# Side-chain requirements of a minibinder against an M35 family metallo-endopeptidase

The target is an M35 family metallo-endopeptidase from Burkholderiaceae, possibly a single domain of it.

Target sequence: MQLRDEGADLVKERLNRLAEWAPEERRRVWTWFGVSDHEIRHTLITGLTATLGVMRSLGPGNFLRADPVLDRSLGCLPTNKNVGTVAHVCGPDTETHTISIHEEFCTIRDRSRAATSKLSTIIHECTHFKDTFGASDPKYGITRFLPEWGQCNPEMAIKNADSISAYVIWLD

Starting binder sequence: VSRSFTLPLNDGGTVEVEIRPGDDDEIVFVMVLATRRDDDGERVRSAFADIEKAGLSAAELAERVEATARRFARELIEELAR

Predicted complex (target, then binder):
């Protein structure tokens, strides 16, 4: 639960910066998403507000072992077994916001401001819910090279869970 | 001129209001963020708008901004109270 609170605080800070909309924040938005207009500002505020609410409502009961029966009960088809998957959610599950945890989640670092971690994974998964961003995964990997991909693919970057979570966690 | 303030609620929640002039001088950004803690956890909602300055006197703009912020606050408080 400490990582949930830390992730929520990072999301809240980002919302404060989006509300200020200073030149530095406009540059950061452009860096990750390839655009910096009012439309993307409004999309990020809407989605991150919802993400913040979900994250602050998470408790231990929201984190369950990944299970195909669970996926169906939440309203989704069972998730395919992908190598390296650490967690997943059912996007339509806006009632429980259940995060399905895979064994690999225990093997990744707790925190990073520059790479995938348990911290960024919690944020990443919360962006998938239809009542937050409804994000997908066109590009995996929080790296220093993800911004270049986003700049070349702005329509996909705003729908990309790792781009959103990287935007939130990245230390300048 | 940016203005930011927080109003506490009796149930331990808050309403935060942010009023930020737009960079191009054509808009004023108004955002209200409301939080309520209950037995099921914490719920968060926001509302925001760009208010165009064109066609408004300074007094009309200030009135519109405040009215918008008050309306958002009322609506969010009501939504969270259900």
């Amino acid at each position: 639960m400490q990582l949930r609170d830390e992730g929520a605080d990072l999301v809240k800070e980002r919302l404060n910066r989006l509300a200020e909309w200073a030149p530095e924040e406009r540059r950061r938005v452009w860096t990750w998403f390839g655009v910096s207009d009012h439309e993307i500002r409004h999309t990020l505020i809407t989605g991150l507000t919802a993400t913040l609410g979900v994250m602050r409502s998470l408790g231990p009961g929201n984190f369950l072992r990944a299970d195909p029966v669970l996926d169906r009960s939440l309203g989704c088809l069972p998730t395919n077994k992908n190598v390296g998957t650490v967690a997943h959610v059912c996007g339509p599950d806006t009632e429980t916001h259940t995060i399905s945890i895979h064994e690999e989640f225990c093997t990744i670092r707790d925190r990073s401001r520059a790479a995938t971690s348990k911290l960024s994974t919690i944020i990443h998964e919360c962006t998938h819910f239809k009542d937050t961003f409804g994000a997908s995964d066109p590009k995996y990997g929080i790296t220093r090279f993800l911004p270049e991909w986003g700049q070349c693919n702005p329509e996909m970057a705003i729908k990309n869970a790792d781009s959103i979570s990287a935007y939130v966690i990245w230390l300048d | 001129v940016s203005r930011s303030f927080t109003l506490p609620l009796n149930d331990g929640g808050t309403v935060e209001v942010e009023i930020r002039p737009g960079d191009d001088d054509e808009i004023v950004f108004v955002m209200v963020l409301a939080t309520r803690r209950d037995d099921d956890g914490e719920r968060v909602r926001s509302a925001f708008a760009d208010i165009e300055k064109a066609g408004l006197s300074a007094a009309e703009l200030a009135e519109r901004v405040e009215a918008t912020a008050r309306r958002f606050a009322r609506e969010l408080i009501e939504e969270l109270a259900r």

However plausible, the structures and binding effects described here are computed predictions, not measurements.

## The fourth strand and the amino terminus

The first mutant carries aspartate in place of Glu42, on the binder's fourth strand, and its engagement with the target likely remains steady. Neither version docks convincingly, so the starting design stays as the template, the best design so far, on which each mutant is built.

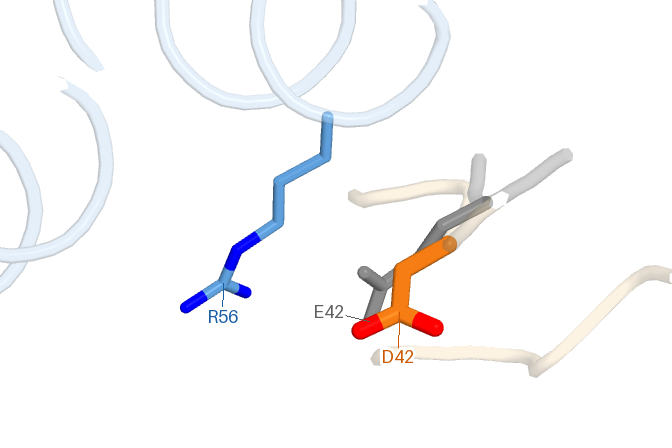
Aspartate in place of Glu42 near target Arg56, with the old side chain gray, the new one orange and the target blue. Here and below, any dashes link polar atoms that lie close in one sampled model; the text counts only contacts that most of the models share.

The predicted effect of isoleucine in place of third-strand Met31, with tryptophan in place of Glu42, is negative. With the binding mode still undefined, no contacts explain the decline.

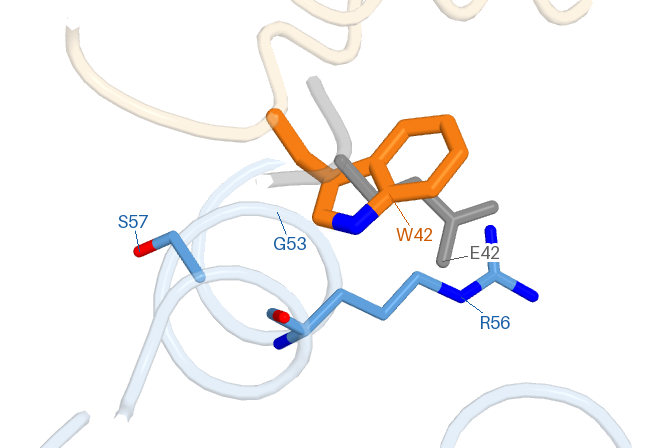
Tryptophan in place of Glu42, with target Gly53, Arg56 and Ser57.

Once arginine stands in place of Ser2, in the amino-terminal loop, the modelled interaction is strengthened. The binder now adopts a defined position, although Arg2 makes no lasting target contact that would explain this. This mutant becomes the template.

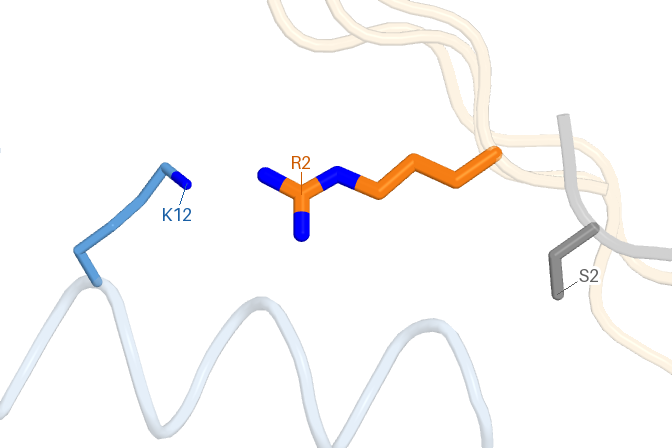
Arginine in place of Ser2, with target Lys12 and the old binder superimposed on the new pose.

## The sheet against the target helices

With leucine in place of Phe29 and histidine in place of Ser46, engagement likely fades sharply. In the template, third-strand Phe29 rests against target Ala19, Arg41 and Ile45, while fourth-strand Ser46 hydrogen-bonds to target Thr49. The mutant has no reliable placement, perhaps through lost aromatic surface or crowding near Thr49.

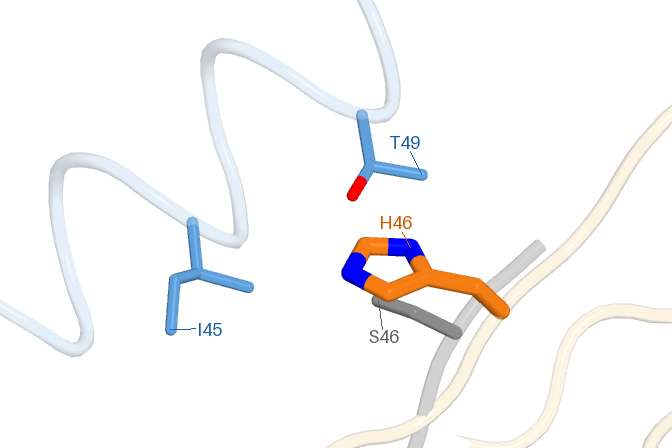
Histidine in place of Ser46, superimposed on the template pose, with target Ile45 and Thr49.

Leucine in place of second-strand Arg20, with valine in place of Phe29, has a negative predicted effect. Leu20 removes a positive charge near target Lys12 but forfeits a hydrogen bond to target Asn16. Val29 reaches only target Ala19, and binder Ile27 and Met31 lose target His38 and Ile45, respectively. New contacts, including a salt bridge from binder Asp23 to target Arg26, apparently fail to compensate.

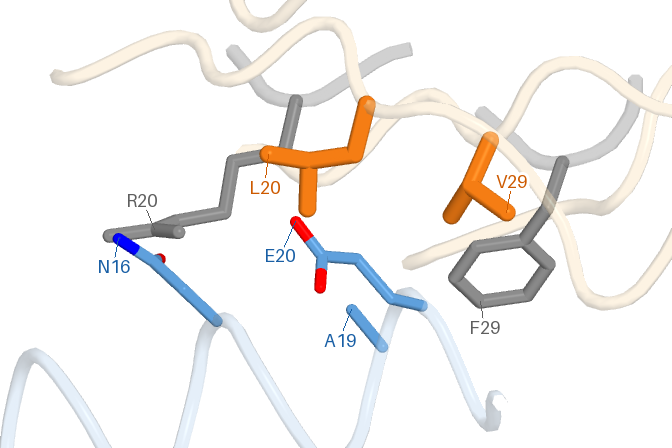
Leucine in place of Arg20 and valine in place of Phe29, with target Asn16, Ala19 and Glu20 and the old binder superimposed on the new pose.

Once arginine is in place of Ser46 and glycine in place of Phe48, the computed interaction is severely undermined. Fourth-strand Phe48 covers target His42 and Ile45 in the template, whereas the mutant lacks a settled orientation. Either removing that ring or forcing a long, charged side chain against target Thr49 could be responsible.

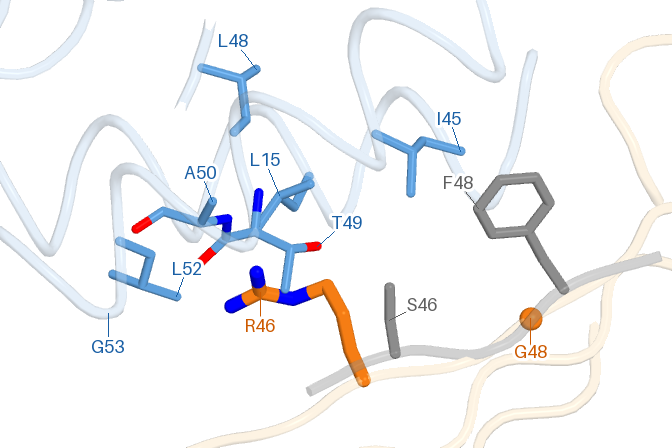
Arginine in place of Ser46 and glycine in place of Phe48, superimposed on the template pose, with target residues including Ile45 and Thr49.

With aspartate in place of Glu18 and tyrosine in place of Phe48, engagement likely falls steeply. The template pairs second-strand Glu18 with target Lys12 and lays Phe48 on target His42 and Ile45, but the mutant cannot be placed with confidence. A shorter acid and an added hydroxyl, though conservative changes, may disturb these contacts.

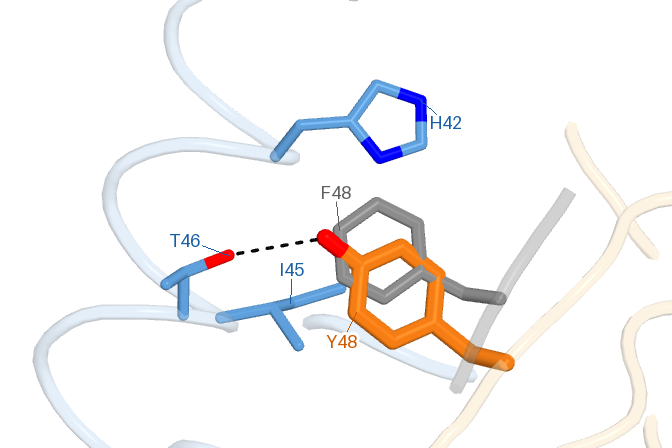
Tyrosine in place of Phe48, with target His42, Ile45 and Thr46.

## The second strand and its adjoining loop

The predicted effect of threonine in place of Arg20, with serine in place of Gly22, is strongly positive. Thr20 sits against target Ala19, giving up the hydrogen bond to target Asn16 but probably relieving repulsion from target Lys12. Whereas glycine only grazes Ala19, Ser22 hydrogen-bonds to its backbone and to target Arg41, and touches target Glu20. Salt bridges also form from binder Arg2 to target Glu20 and from binder Asp24 to target Arg26. The two mutations cannot be credited separately, and both enter the template.

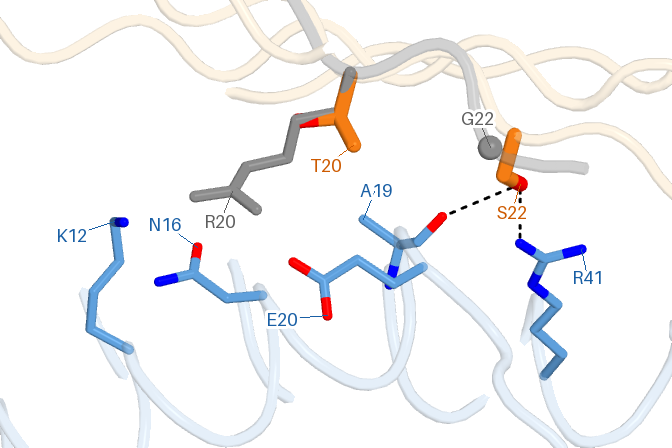
Threonine in place of Arg20 and serine in place of Gly22, with target Lys12, Asn16, Ala19, Glu20 and Arg41.

Once phenylalanine is in place of Asp24 and serine in place of Arg45, the modelled interaction is greatly weakened, and docking becomes uncertain. In the template, loop residue Asp24 pairs with target Arg26 and hydrogen-bonds to target His38, while fourth-strand Arg45 merely brushes target Thr49. Loss of the carboxylate is therefore the likelier cause, though it is not isolated.

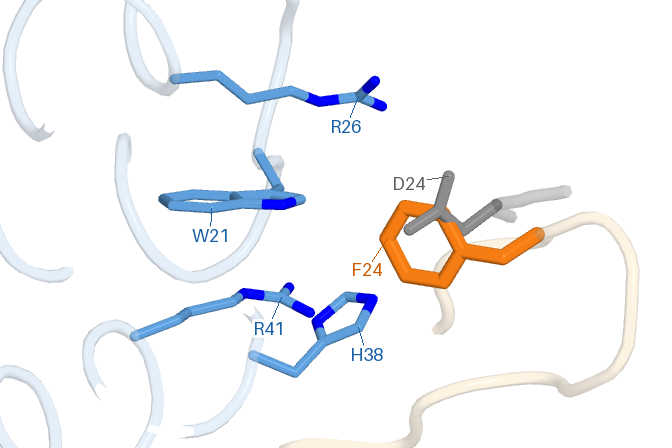
Phenylalanine in place of Asp24, with target Trp21, Arg26, His38 and Arg41.

With alanine in place of Ser22 and threonine in place of Phe48, engagement likely fades markedly. Lacking a hydroxyl, Ala22 loses the hydrogen bonds to target Ala19 and Arg41. Thr48 hydrogen-bonds to target His42 and still meets target Ile45, but offers less nonpolar surface. Both changes may contribute, despite added packing by binder Phe29 and Met31.

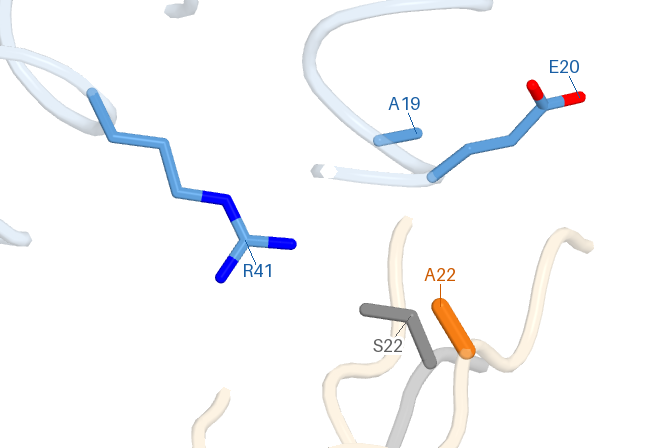
Alanine in place of Ser22, with target Ala19, Glu20 and Arg41.

## The surface around target Thr49

Serine in place of Val44, with arginine in place of Ser46, has a strongly negative predicted effect. On the template's fourth strand, Val44 lies against target Leu52 and Gly53, and Ser46 bonds to target Thr49. The mutant finds no dependable binding mode, suggesting that this closely fitted patch tolerates lost hydrophobicity or added bulk poorly.

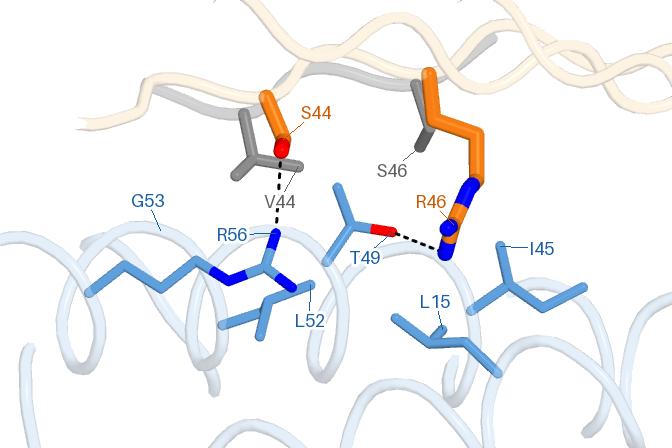
Serine in place of Val44 and arginine in place of Ser46, with target residues including Thr49, Leu52 and Gly53.

Once aspartate is in place of Glu42 and valine in place of Ser46, the computed interaction is strengthened. Val46 exchanges the hydrogen bond to target Thr49 for packing across both Ile45 and Thr49, and binder Val44 now reaches Thr49 too. Asp42 stays against target Arg56 without the salt bridge, while its backbone hydrogen-bonds to target Ser57. The earlier neutrality of Asp42 points toward valine as the cause, but only tentatively, since that binder had no defined position. Both mutations join the template.

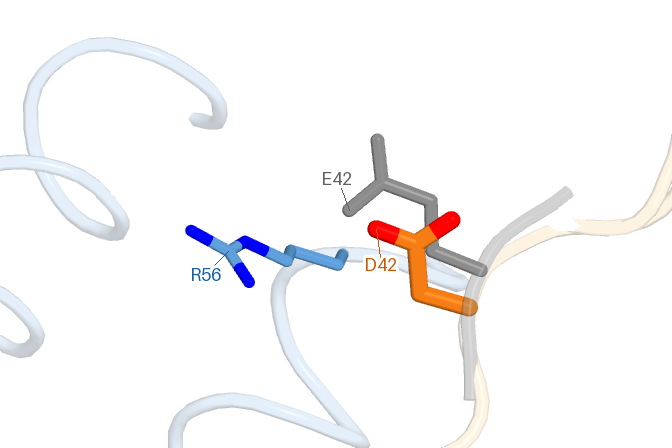
Aspartate in place of Glu42, with target Arg56.

With tyrosine in place of third-strand Leu33, engagement likely drops sharply. Tyr33 retains leucine's contact with target Lys12 and adds target Thr49, yet binder Arg2 and Asp24 lose their salt bridges, and binder Ser22 leaves target Glu20. The larger ring may shift the sheet at the expense of these distant contacts.

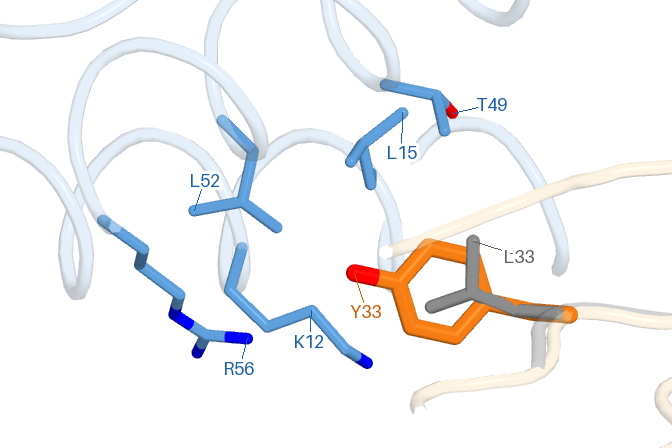
Tyrosine in place of Leu33, with target Lys12, Leu15, Thr49, Leu52 and Arg56.

## The margins at target His42 and Lys12

The predicted effect of asparagine in place of Val46, with tyrosine in place of fourth-strand Asp50, is strongly negative. Asn46 hydrogen-bonds to target Thr49 but loses target Ile45. Where Asp50 bonds only to target His42, Tyr50 also bonds to target His38 and Arg41. These richer contacts do not explain the decline, which may reflect lost nonpolar packing or lost negative charge.

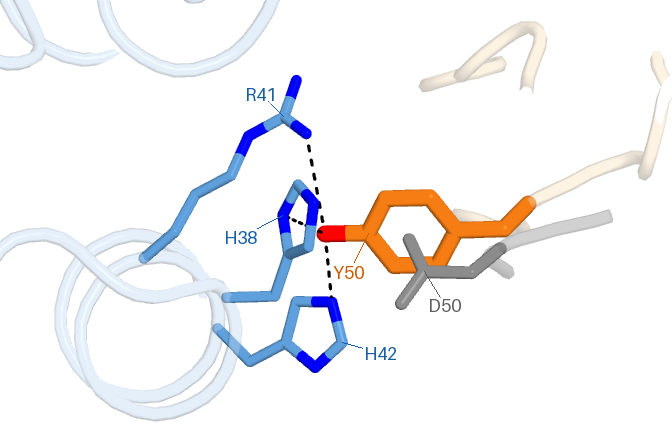
Tyrosine in place of Asp50, with target His38, Arg41 and His42.

Once tryptophan is in place of Phe29 and methionine in place of Asp50, the modelled interaction is severely undermined, leaving no trustworthy placement. Tryptophan may be too large for the site Phe29 occupies against target Arg41 and Ile45, and methionine is poorly suited to replace aspartate's hydrogen bond to target His42.

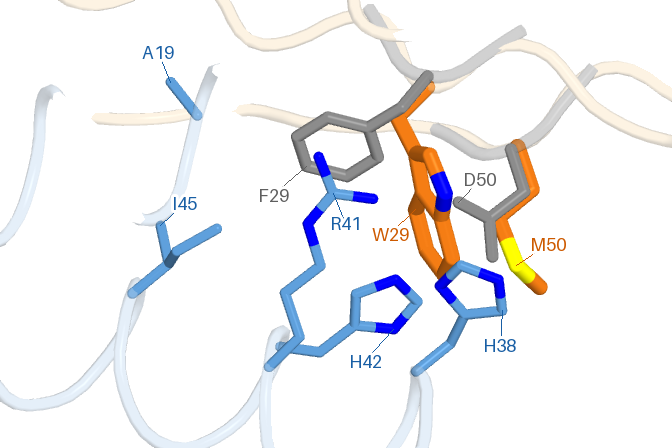
Tryptophan in place of Phe29 and methionine in place of Asp50, superimposed on the template pose, with target Ala19, His38, Arg41, His42 and Ile45.

With aspartate alone in place of Glu18, engagement likely fades. Both acids form the salt bridge to target Lys12, so the contacts give no clear reason, although glutamate's longer reach may allow better geometry. The template keeps Glu18.

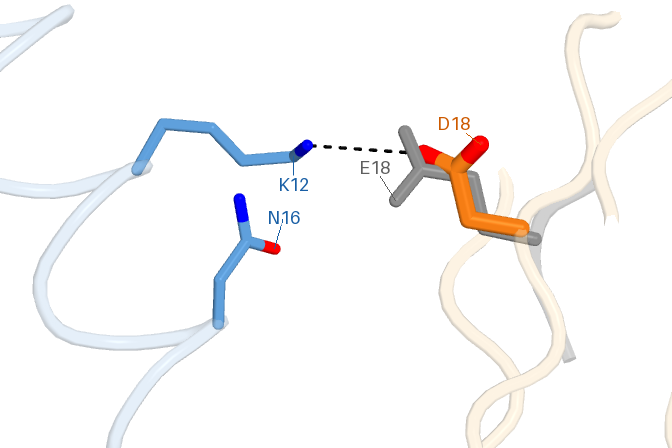
Aspartate in place of Glu18, with target Lys12 and Asn16.

## The interface as a whole

The best design carries Arg2, Thr20, Ser22, Asp42 and Val46. Its interface is confidently modelled, and its predicted binding is far better than that of the starting design.

Final binder sequence: VRRSFTLPLNDGGTVEVEITPSDDDEIVFVMVLATRRDDDGDRVRVAFADIEKAGLSAAELAERVEATARRFARELIEELAR

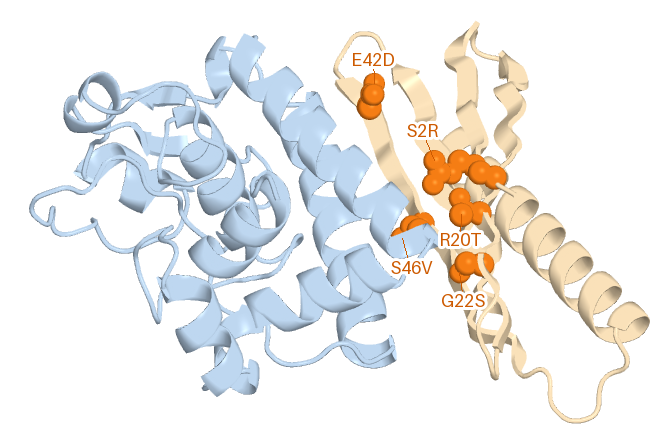
The final complex, with the target pale blue, the binder pale orange and side chains that differ from the start as orange spheres.

The predictions favor a nonpolar sheet face centred on target Ile45 and Thr49, with phenylalanine at binder positions 29 and 48, methionine at 31 and compact valines at 44 and 46. Beside target Ala19, they favor the small hydroxyl-bearing pair Thr20 and Ser22. Around this core, binder Glu18, Asp24 and Arg2 complement target Lys12, Arg26 and Glu20, respectively, and binder Asp50 hydrogen-bonds to target His42.

The clearest things to avoid in the binder are tyrosine at 33 and a shortened acid at 18. Less certainly, because the evidence comes from paired mutations, the predictions disfavor replacing either phenylalanine, placing bulky or polar residues at 46, keeping a positive charge at 20, and giving up Ser22, Val44 or the carboxylates at 24 and 50.